User: The target is dihydroneopterin aldolase from Candidatus Kinetoplastibacterium.

Target sequence: MKFSRKILIHDLIIESSVGILEREINNKQQIKIAAILKLESSDTNIDDIKHVLDYRQVVEIITKITTSKHFGLIETLSYNISDELMNTFPEIISLKMTITKFNVFSNCKNISIEEKYYR

Starting nanobody, numbered sequentially along the chain: QVQLVESGGGLVQAGGSLRLSCAASGNISDFLYAGWYRQTPGSQRELVATILVLTTGFAGNTNYVDSVKGRFTISGDNAKNTVYLQMSSLKPEDTAVYYCNLRKAGYSSDSRYLYWGQGTQVTVSS

Here is the predicted structure of the unmutated complex.
């Protein structure tokens, strides 16, 4: 039986150094990262981690990149994460990345960017 | 600053084995990938093998150039801060200077994220 798989990483909360504002350059802030990984079609289901994309590795890669340096723009962070994931896991055919900043404006709960990446 | 020191190179007959080691002066888990490259005179450096580095140690996610698949194995020891390349069934065409590489998170082509060792010579005689 053929199937397609998505891995949904919902709300990773990561304390990160991001932003171009003076108050952001020297202070970490929490951001939220969500990712949807669309995988190649398969007809094989084996109960062994060696035969599936290990989502623990995905979470660690996202976290390691997000905390690796200061990113001025969350768009740049999104591209960096997505490029690494697409290079690390050939079975990902497309990837949707959503990154949210909180408390950007007093009258707006949060701001997100959403980008979709294709092979 | 990270310094990388390769060792284990030398002269070996075809069909023989060598194990290359790369000791890092900094914490290897600060990096995303470790790898081995090789270069012959007059050519560009060629990727040989890479391994994903996680905070818990080296993951099983490895990549090899086709010419070494089944003969070379990349591994690491997080406690010793060291990356290895086990080379078996060596051929004269494997003769090259072998370089260890560590890469931080970021674009793979950005040299600011790349750290190289000095290289170790491997010579395979027929």
């Amino acid at each position: 039986m053929k199937f397609s798989r998505k891995i949904l990483i919902h709300d990773l909360i990561i304390e990160s150094s991001v932003g171009i504002l003076e108050r952001e350059i020297n202070n970490k802030q929490q951001i939220k990262i969500a990712a949807i990984l669309k995988l190649e079609s398969s007809d094989t289901n084996i109960d062994d981690i060696k035969h599936v994309l290990d989502y623990r590795q995905v979470v660690e890669i996202i976290t390691k990149i997000t905390t690796s340096k200061h990113f001025g723009l969350i768009e740049t962070l999104s591209y960096n994460i997505s490029d690494e994931l697409m290079n690390t896991f050939p079975e990902i055919i497309s990837l949707k990345m959503t990154i949210t900043k909180f408390n950007v404006f007093s009258n707006c709960k949060n701001i997100s960017i959403e980008e979709k990446y294709y092979r | 600053q990270v310094q990388l020191v390769e060792s284990g190179g030398g002269l070996v007959q075809a069909g023989g084995s060598l194990r290359l080691s790369c000791a890092a002066s900094g914490n290897i888990s600060d990096f995303l990938y470790a790898g081995w490259y090789r270069q012959t005179p007059g050519s560009q450096r060629e990727l040989v093998a890479t391994i994903l580095v996680l905070t818990t140690g080296f993951a099983g996610n490895t990549n090899y150039v086709d010419s070494v698949k089944g003969r070379f194995t990349i591994s690491g020891d997080n406690a010793k801060n060291t990356v290895y390349l086990q080379m078996s069934s060596l051929k004269p065409e494997d003769t090259a200077v072998y370089y260890c590489n560590l890469r931080k998170a970021g674009y793979s082509s950005d040299s600011r994220y790349l750290y190289w060792g000095q290289g170790t010579q491997v010579t395979v005689s027929s």

Every structure and effect on binding here is a computed prediction, not a measurement.

What happens with Arg103→Gly, Gly106→Glu and Tyr107→Ile together in the binder's CDR3?

Advisor: The variant scores below the starting design, which remains the reference. Originally, Arg103 forms a salt bridge with target Glu84, Gly106 grazes target Asn80 and Glu84, and Tyr107 rests against target Tyr79 and Asn80. The variant cannot be placed reliably. Removing a positive charge and adding a negative one near Glu84 may be unfavorable, but no substitution can be singled out.

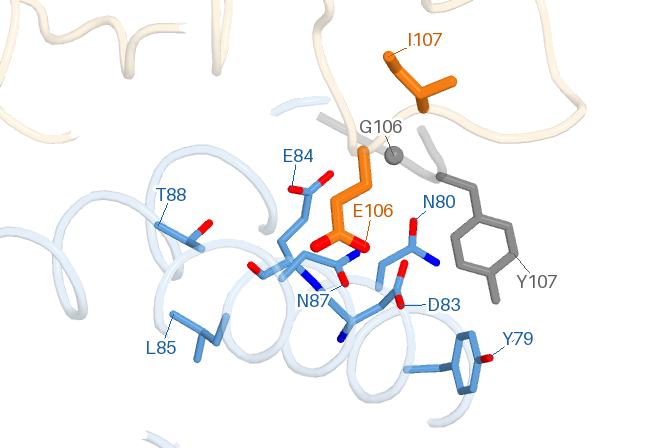
Tyr107→Ile and Gly106→Glu are overlaid on the reference pose near target Tyr79, Asn80 and Glu84, with old side chains gray, new ones orange and target residues blue. Throughout, dashed lines are the polar contacts of just the one model drawn; the text goes by what most predictions agree on, which may be fewer bonds.

User: What about Phe31→Arg in CDR1?

Advisor: It is predicted to be severely damaging. Phe31 makes a backbone hydrogen bond to target Lys64, and the variant has no dependable pose. Arginine could make the same backbone bond, so the cause may be the lost aromatic ring or a positive charge near the lysine.

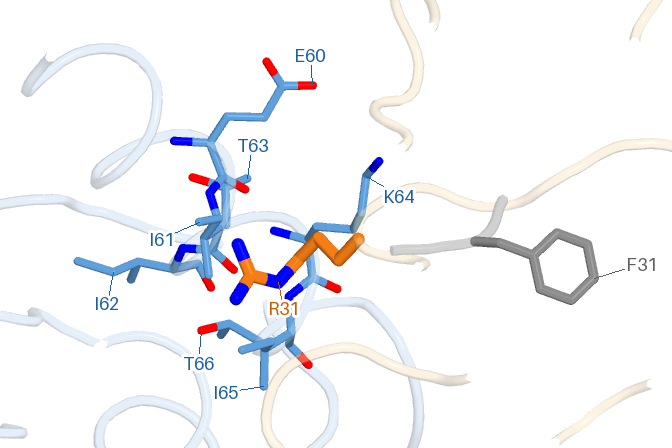
Phe31→Arg is overlaid on the reference pose beside target Ile61, Lys64 and Ile65.

User: And Thr55→Ser in CDR2?

Advisor: This is a better predicted binder and becomes the reference. Serine keeps both the backbone and side-chain hydrogen bonds to target Glu60, while giving up threonine's packing against it. Elsewhere, binder Leu52 now meets target Thr88, and binder Ala105 meets target Lys64. Dropping the methyl group may let the loops settle differently.

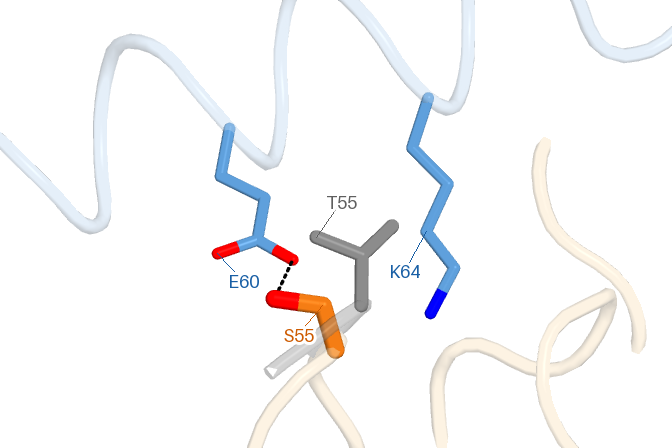
Thr55→Ser is shown with target Glu60 and Lys64.

User: How does Arg103→Ile fare in CDR3?

Advisor: It scores far below the reference. Isoleucine is branched and uncharged, so it cannot replace the salt bridge to target Glu84, and no reliable binding arrangement emerges. That charge pair may help anchor the loop.

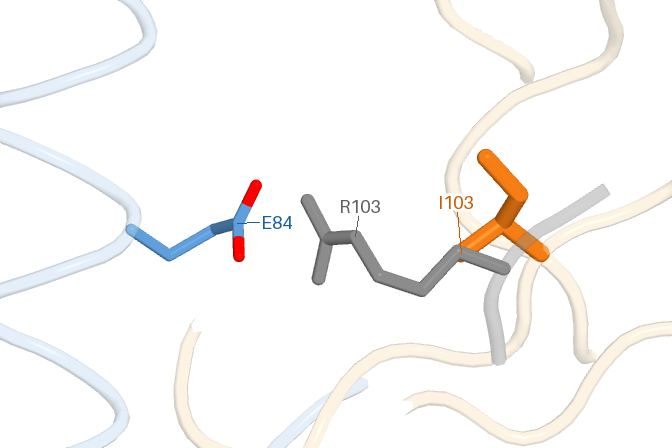
Arg103→Ile is shown with target Glu84.

User: What does Ser55→Asn do in CDR2?

Advisor: It is predicted to be tolerated, scoring about level with the reference, so Ser55 stays. Asparagine preserves both hydrogen bonds to target Glu60 and also presses against it. Threonine, serine and asparagine all supply these bonds, and extra packing here brings no evident benefit.

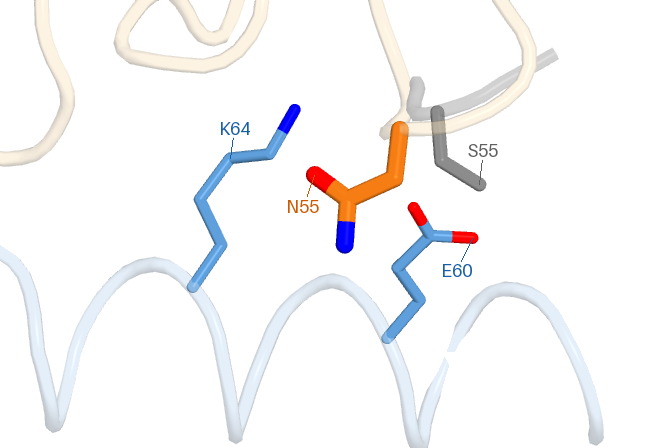
Ser55→Asn is shown beside target Glu60 and Lys64.

User: What about Leu32→Tyr, Val53→Tyr and Ser108→His, one in each CDR?

Advisor: Together they are expected to hurt badly. In the reference, Leu32 lies against target Glu84, Val53 makes a backbone hydrogen bond to target Lys64, and Ser108 hydrogen-bonds to target Asp83 while touching Glu84. The variant's placement is uncertain. Three larger rings may crowd the interface, though their effects cannot be separated.

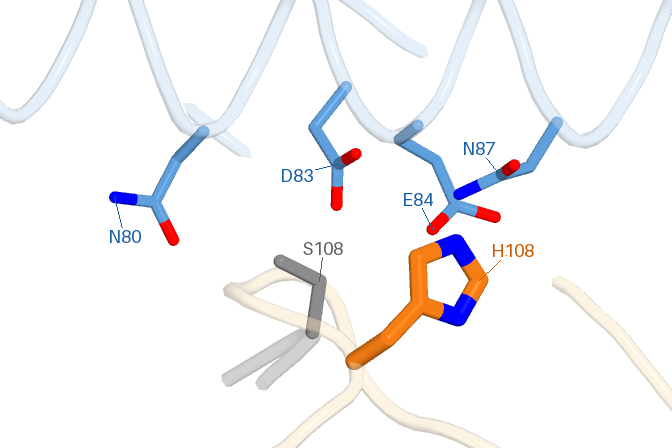
Ser108→His is shown among target Asn80, Asp83, Glu84 and Asn87.

User: And Arg103→Gly by itself?

Advisor: It gives a poorer predicted binder. The salt bridge to target Glu84 disappears, and glycine finds no lasting contact. Binder Ala105 loses its packing against target Lys64, while framework Asn61 trades its hydrogen bond to target Gln57 for one to the backbone of target Thr88. This suggests that the nanobody shifts without the arginine.

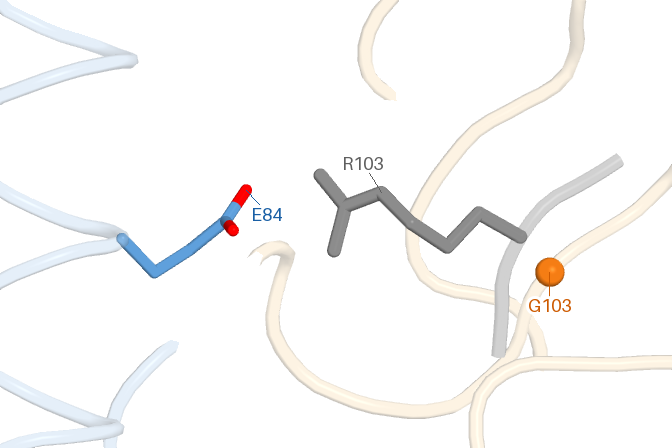
Arg103→Gly is shown with target Glu84.

User: How does Arg103→Tyr compare?

Advisor: It is predicted to be highly damaging. Tyrosine offers a hydroxyl but no positive charge for target Glu84, and the complex has no trustworthy pose. Like isoleucine, it costs more than glycine does, perhaps because ill-fitting bulk compounds the loss of the salt bridge.

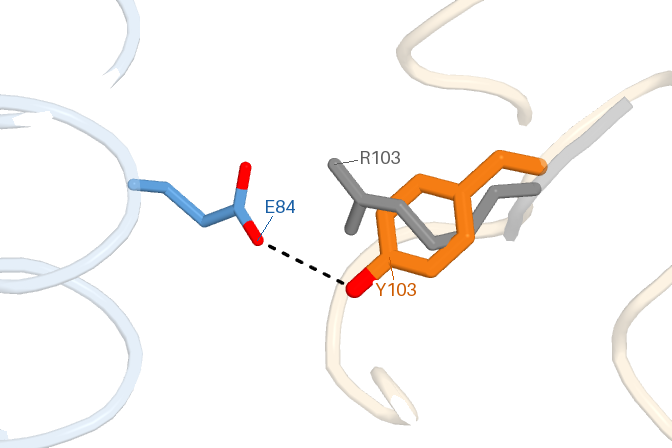
Arg103→Tyr is shown with target Glu84.

User: What happens with Tyr33→Arg in CDR1?

Advisor: This substitution is predicted to be advantageous and joins Ser55 in the reference. Tyrosine hydrogen-bonds to target Thr88. Arginine retains that bond and adds a salt bridge to target Glu84, which now pairs with arginines from both CDR1 and CDR3. Adding a complementary charge while keeping the existing contact probably explains the gain.

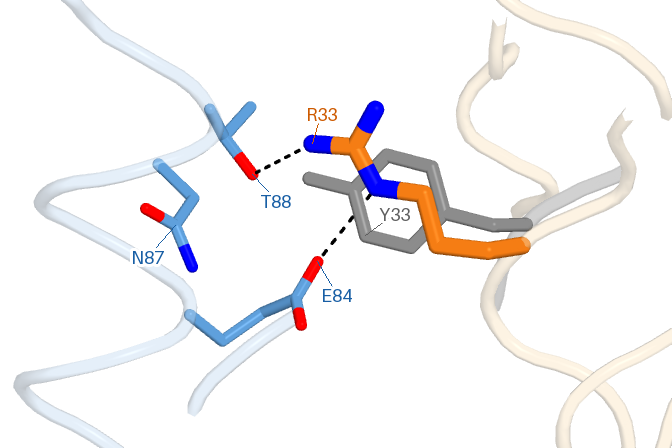
Tyr33→Arg is shown with target Glu84, Asn87 and Thr88.

User: And Ser29→Arg, in the same loop?

Advisor: It scores about the same as the reference, which keeps Ser29. Either residue makes a backbone hydrogen bond to target Lys64, a contact that needs no particular side chain. Binder Ala105 gains a backbone hydrogen bond to target Ser68, without apparent benefit.

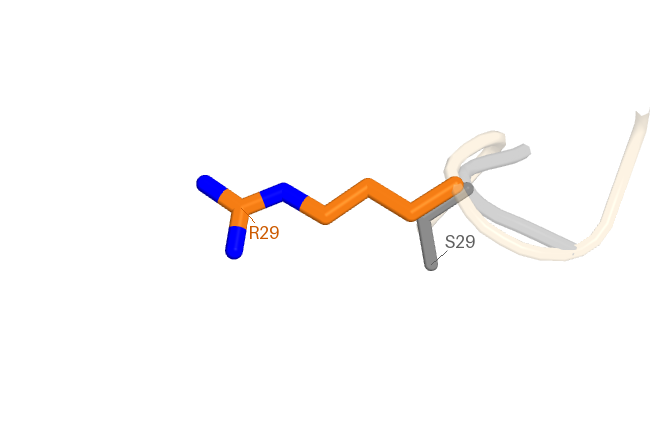
Ser29→Arg is shown with no target residue near enough to be drawn.

User: What about Leu54→Tyr in CDR2 with Arg103→His and Tyr107→Thr in CDR3?

Advisor: The result is a much poorer predicted binder. In the reference, Leu54 rests on target Gln57 and Glu60, Arg103 pairs with target Glu84, and Tyr107 meets target Asn80 through packing and a backbone hydrogen bond. No convincing pose remains. Histidine, shorter and mostly neutral, probably replaces arginine poorly, but the other substitutions may contribute.

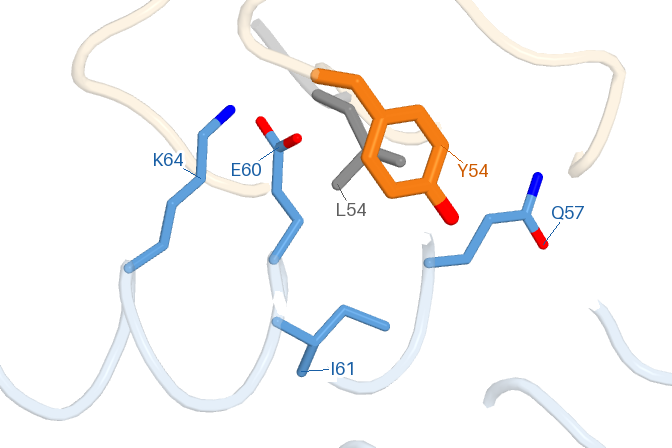
Leu54→Tyr is shown with target Gln57, Glu60, Ile61 and Lys64.

User: How do Arg103→Lys, Gly106→Glu and Tyr107→Phe fare together?

Advisor: They score far below the reference. Lys103 keeps the positive charge yet loses the salt bridge to target Glu84. Gly106 brushes target Ser68, Lys69 and Asn80, whereas Glu106 has no consistent partner. Phe107 still leans on target Asn80 but lacks the backbone hydrogen bond, and binder Ala105 loses contact with target Lys64. Arginine's reach and shape may matter as well as its charge, although this variant does not isolate that.

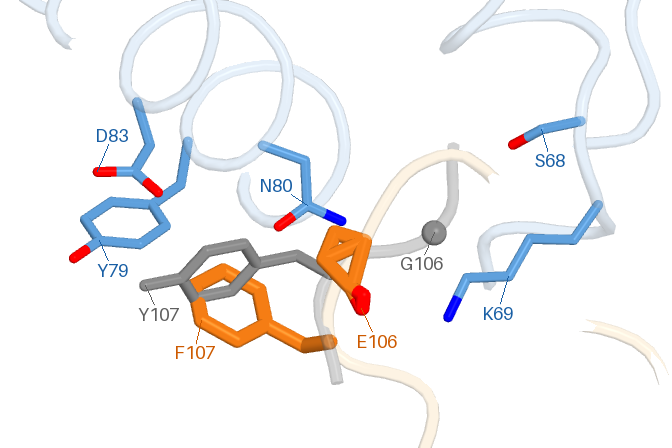
Tyr107→Phe and Gly106→Glu are shown near target Ser68, Lys69 and Asn80.

User: What about Arg33→Ile, Ser55→Arg and Arg103→Glu, across the three CDRs?

Advisor: This combination is expected to hurt greatly. It removes both arginines that pair with target Glu84, including the one that bonds to target Thr88, and replaces the small serine at target Glu60 with a long side chain. The variant cannot be positioned with confidence. Repulsion between binder Glu103 and target Glu84 is one plausible contributor.

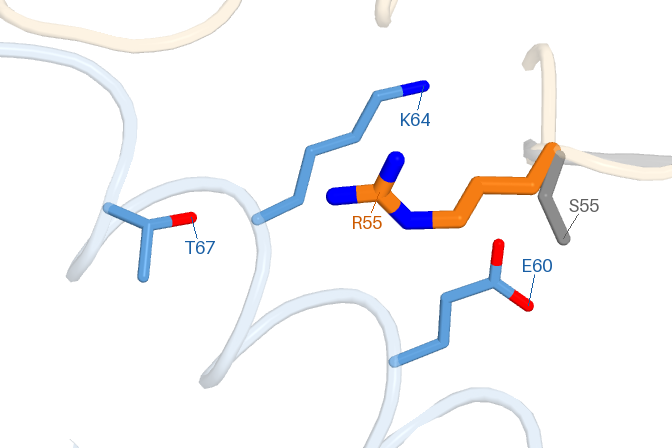
Ser55→Arg is overlaid on the reference pose near target Glu60, Lys64 and Thr67.

User: And Ser29→Arg in CDR1 with Ala105→Ser and Tyr107→Arg in CDR3?

Advisor: The variant scores above the reference, and all three substitutions are carried forward. Arg29 keeps the backbone bond to target Lys64. Ser105 exchanges alanine's packing against target Lys64 and Ile65 for a hydrogen bond to target Ser68. Position 107 leaves target Asn80, its arginine forming a salt bridge with target Asp83 and both bonding to and lying against target Asn87. Binder Leu32 also gains contact with target Lys64, and framework Asn63 hydrogen-bonds to target Asn87. Since Ser29→Arg alone is neutral, the new CDR3 polar contacts are the likelier cause, but neither substitution can take sole credit.

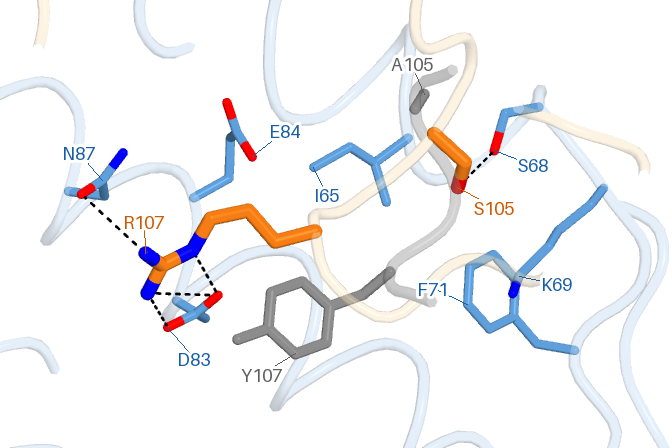
Tyr107→Arg and Ala105→Ser are shown with target Ile65, Ser68, Asp83 and Asn87.

User: What happens with Phe31→Trp in CDR1, plus Gly106→Glu and Ser109→Thr in CDR3?

Advisor: They are predicted to be strongly damaging, so the reference stands. Trp31 retains the backbone bond to target Lys64, while Thr109 loses serine's faint contact with target Lys69. Where Gly106 only skims the surface, Glu106 puts a negative charge beside target Glu84. Binder Arg103 loses its salt bridge, and target Asn87 loses its hydrogen bond with binder Asn63 and its packing with binder Arg107. Charge repulsion could explain this, though the other substitutions may share the blame.

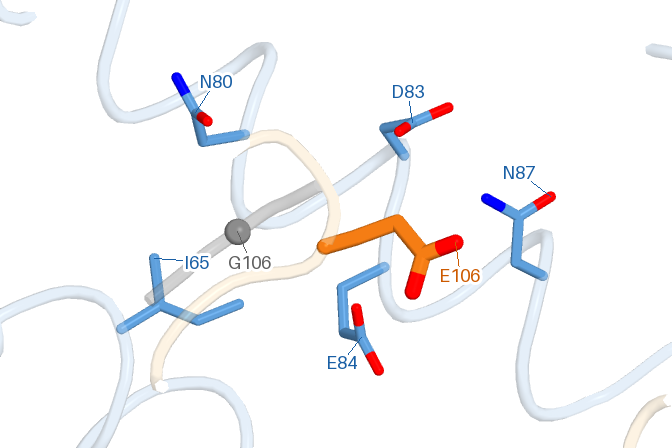
Gly106→Glu is shown near target Ile65, Asn80, Asp83 and Glu84.

User: Which design is best overall?

Advisor: The one carrying Ser29→Arg, Tyr33→Arg, Thr55→Ser, Ala105→Ser and Tyr107→Arg. It is a far better predicted binder than the start, with a confidently modelled interface.

Final sequence: QVQLVESGGGLVQAGGSLRLSCAASGNIRDFLRAGWYRQTPGSQRELVATILVLSTGFAGNTNYVDSVKGRFTISGDNAKNTVYLQMSSLKPEDTAVYYCNLRKSGRSSDSRYLYWGQGTQVTVSS

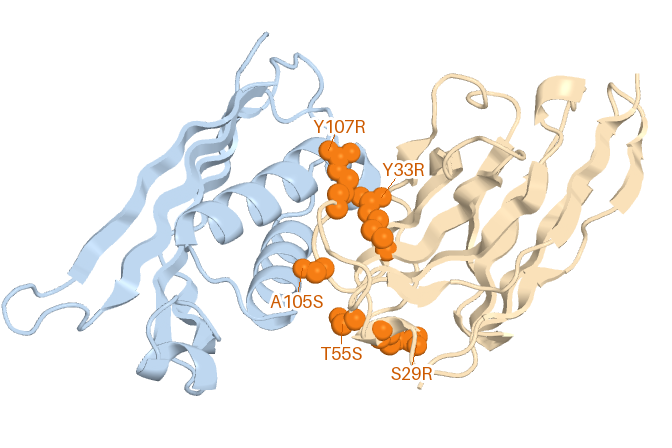
The whole final complex is shown with the target pale blue, the binder pale orange and side chains that differ from the start as orange spheres.

User: What does this target want from a binder?

Advisor: The predictions favor arginines facing the acidic target helix that carries Asp83 and Glu84. Binder Arg33 and Arg103 both pair with Glu84, and single substitutions support each. Arg107 at target Asp83 and Asn87, and the small polar Ser105 at target Ser68, are favored as part of a combination.

Along the target helix from Gln57 to Ile65, the favored design packs with leucines 32, 52 and 54 and holds target Lys64 through backbone bonds from positions 29, 31 and 53. Binder position 55 suits a compact hydrogen-bonding residue, serine or asparagine, for target Glu60.

The predictions argue against replacing binder Arg103 or putting arginine at position 31, so positive charge appears useful only where it has a partner. Less certainly, because they occur only in combinations, glutamate at 106 and bulky rings at 32, 53, 54 and 108 are also disfavored.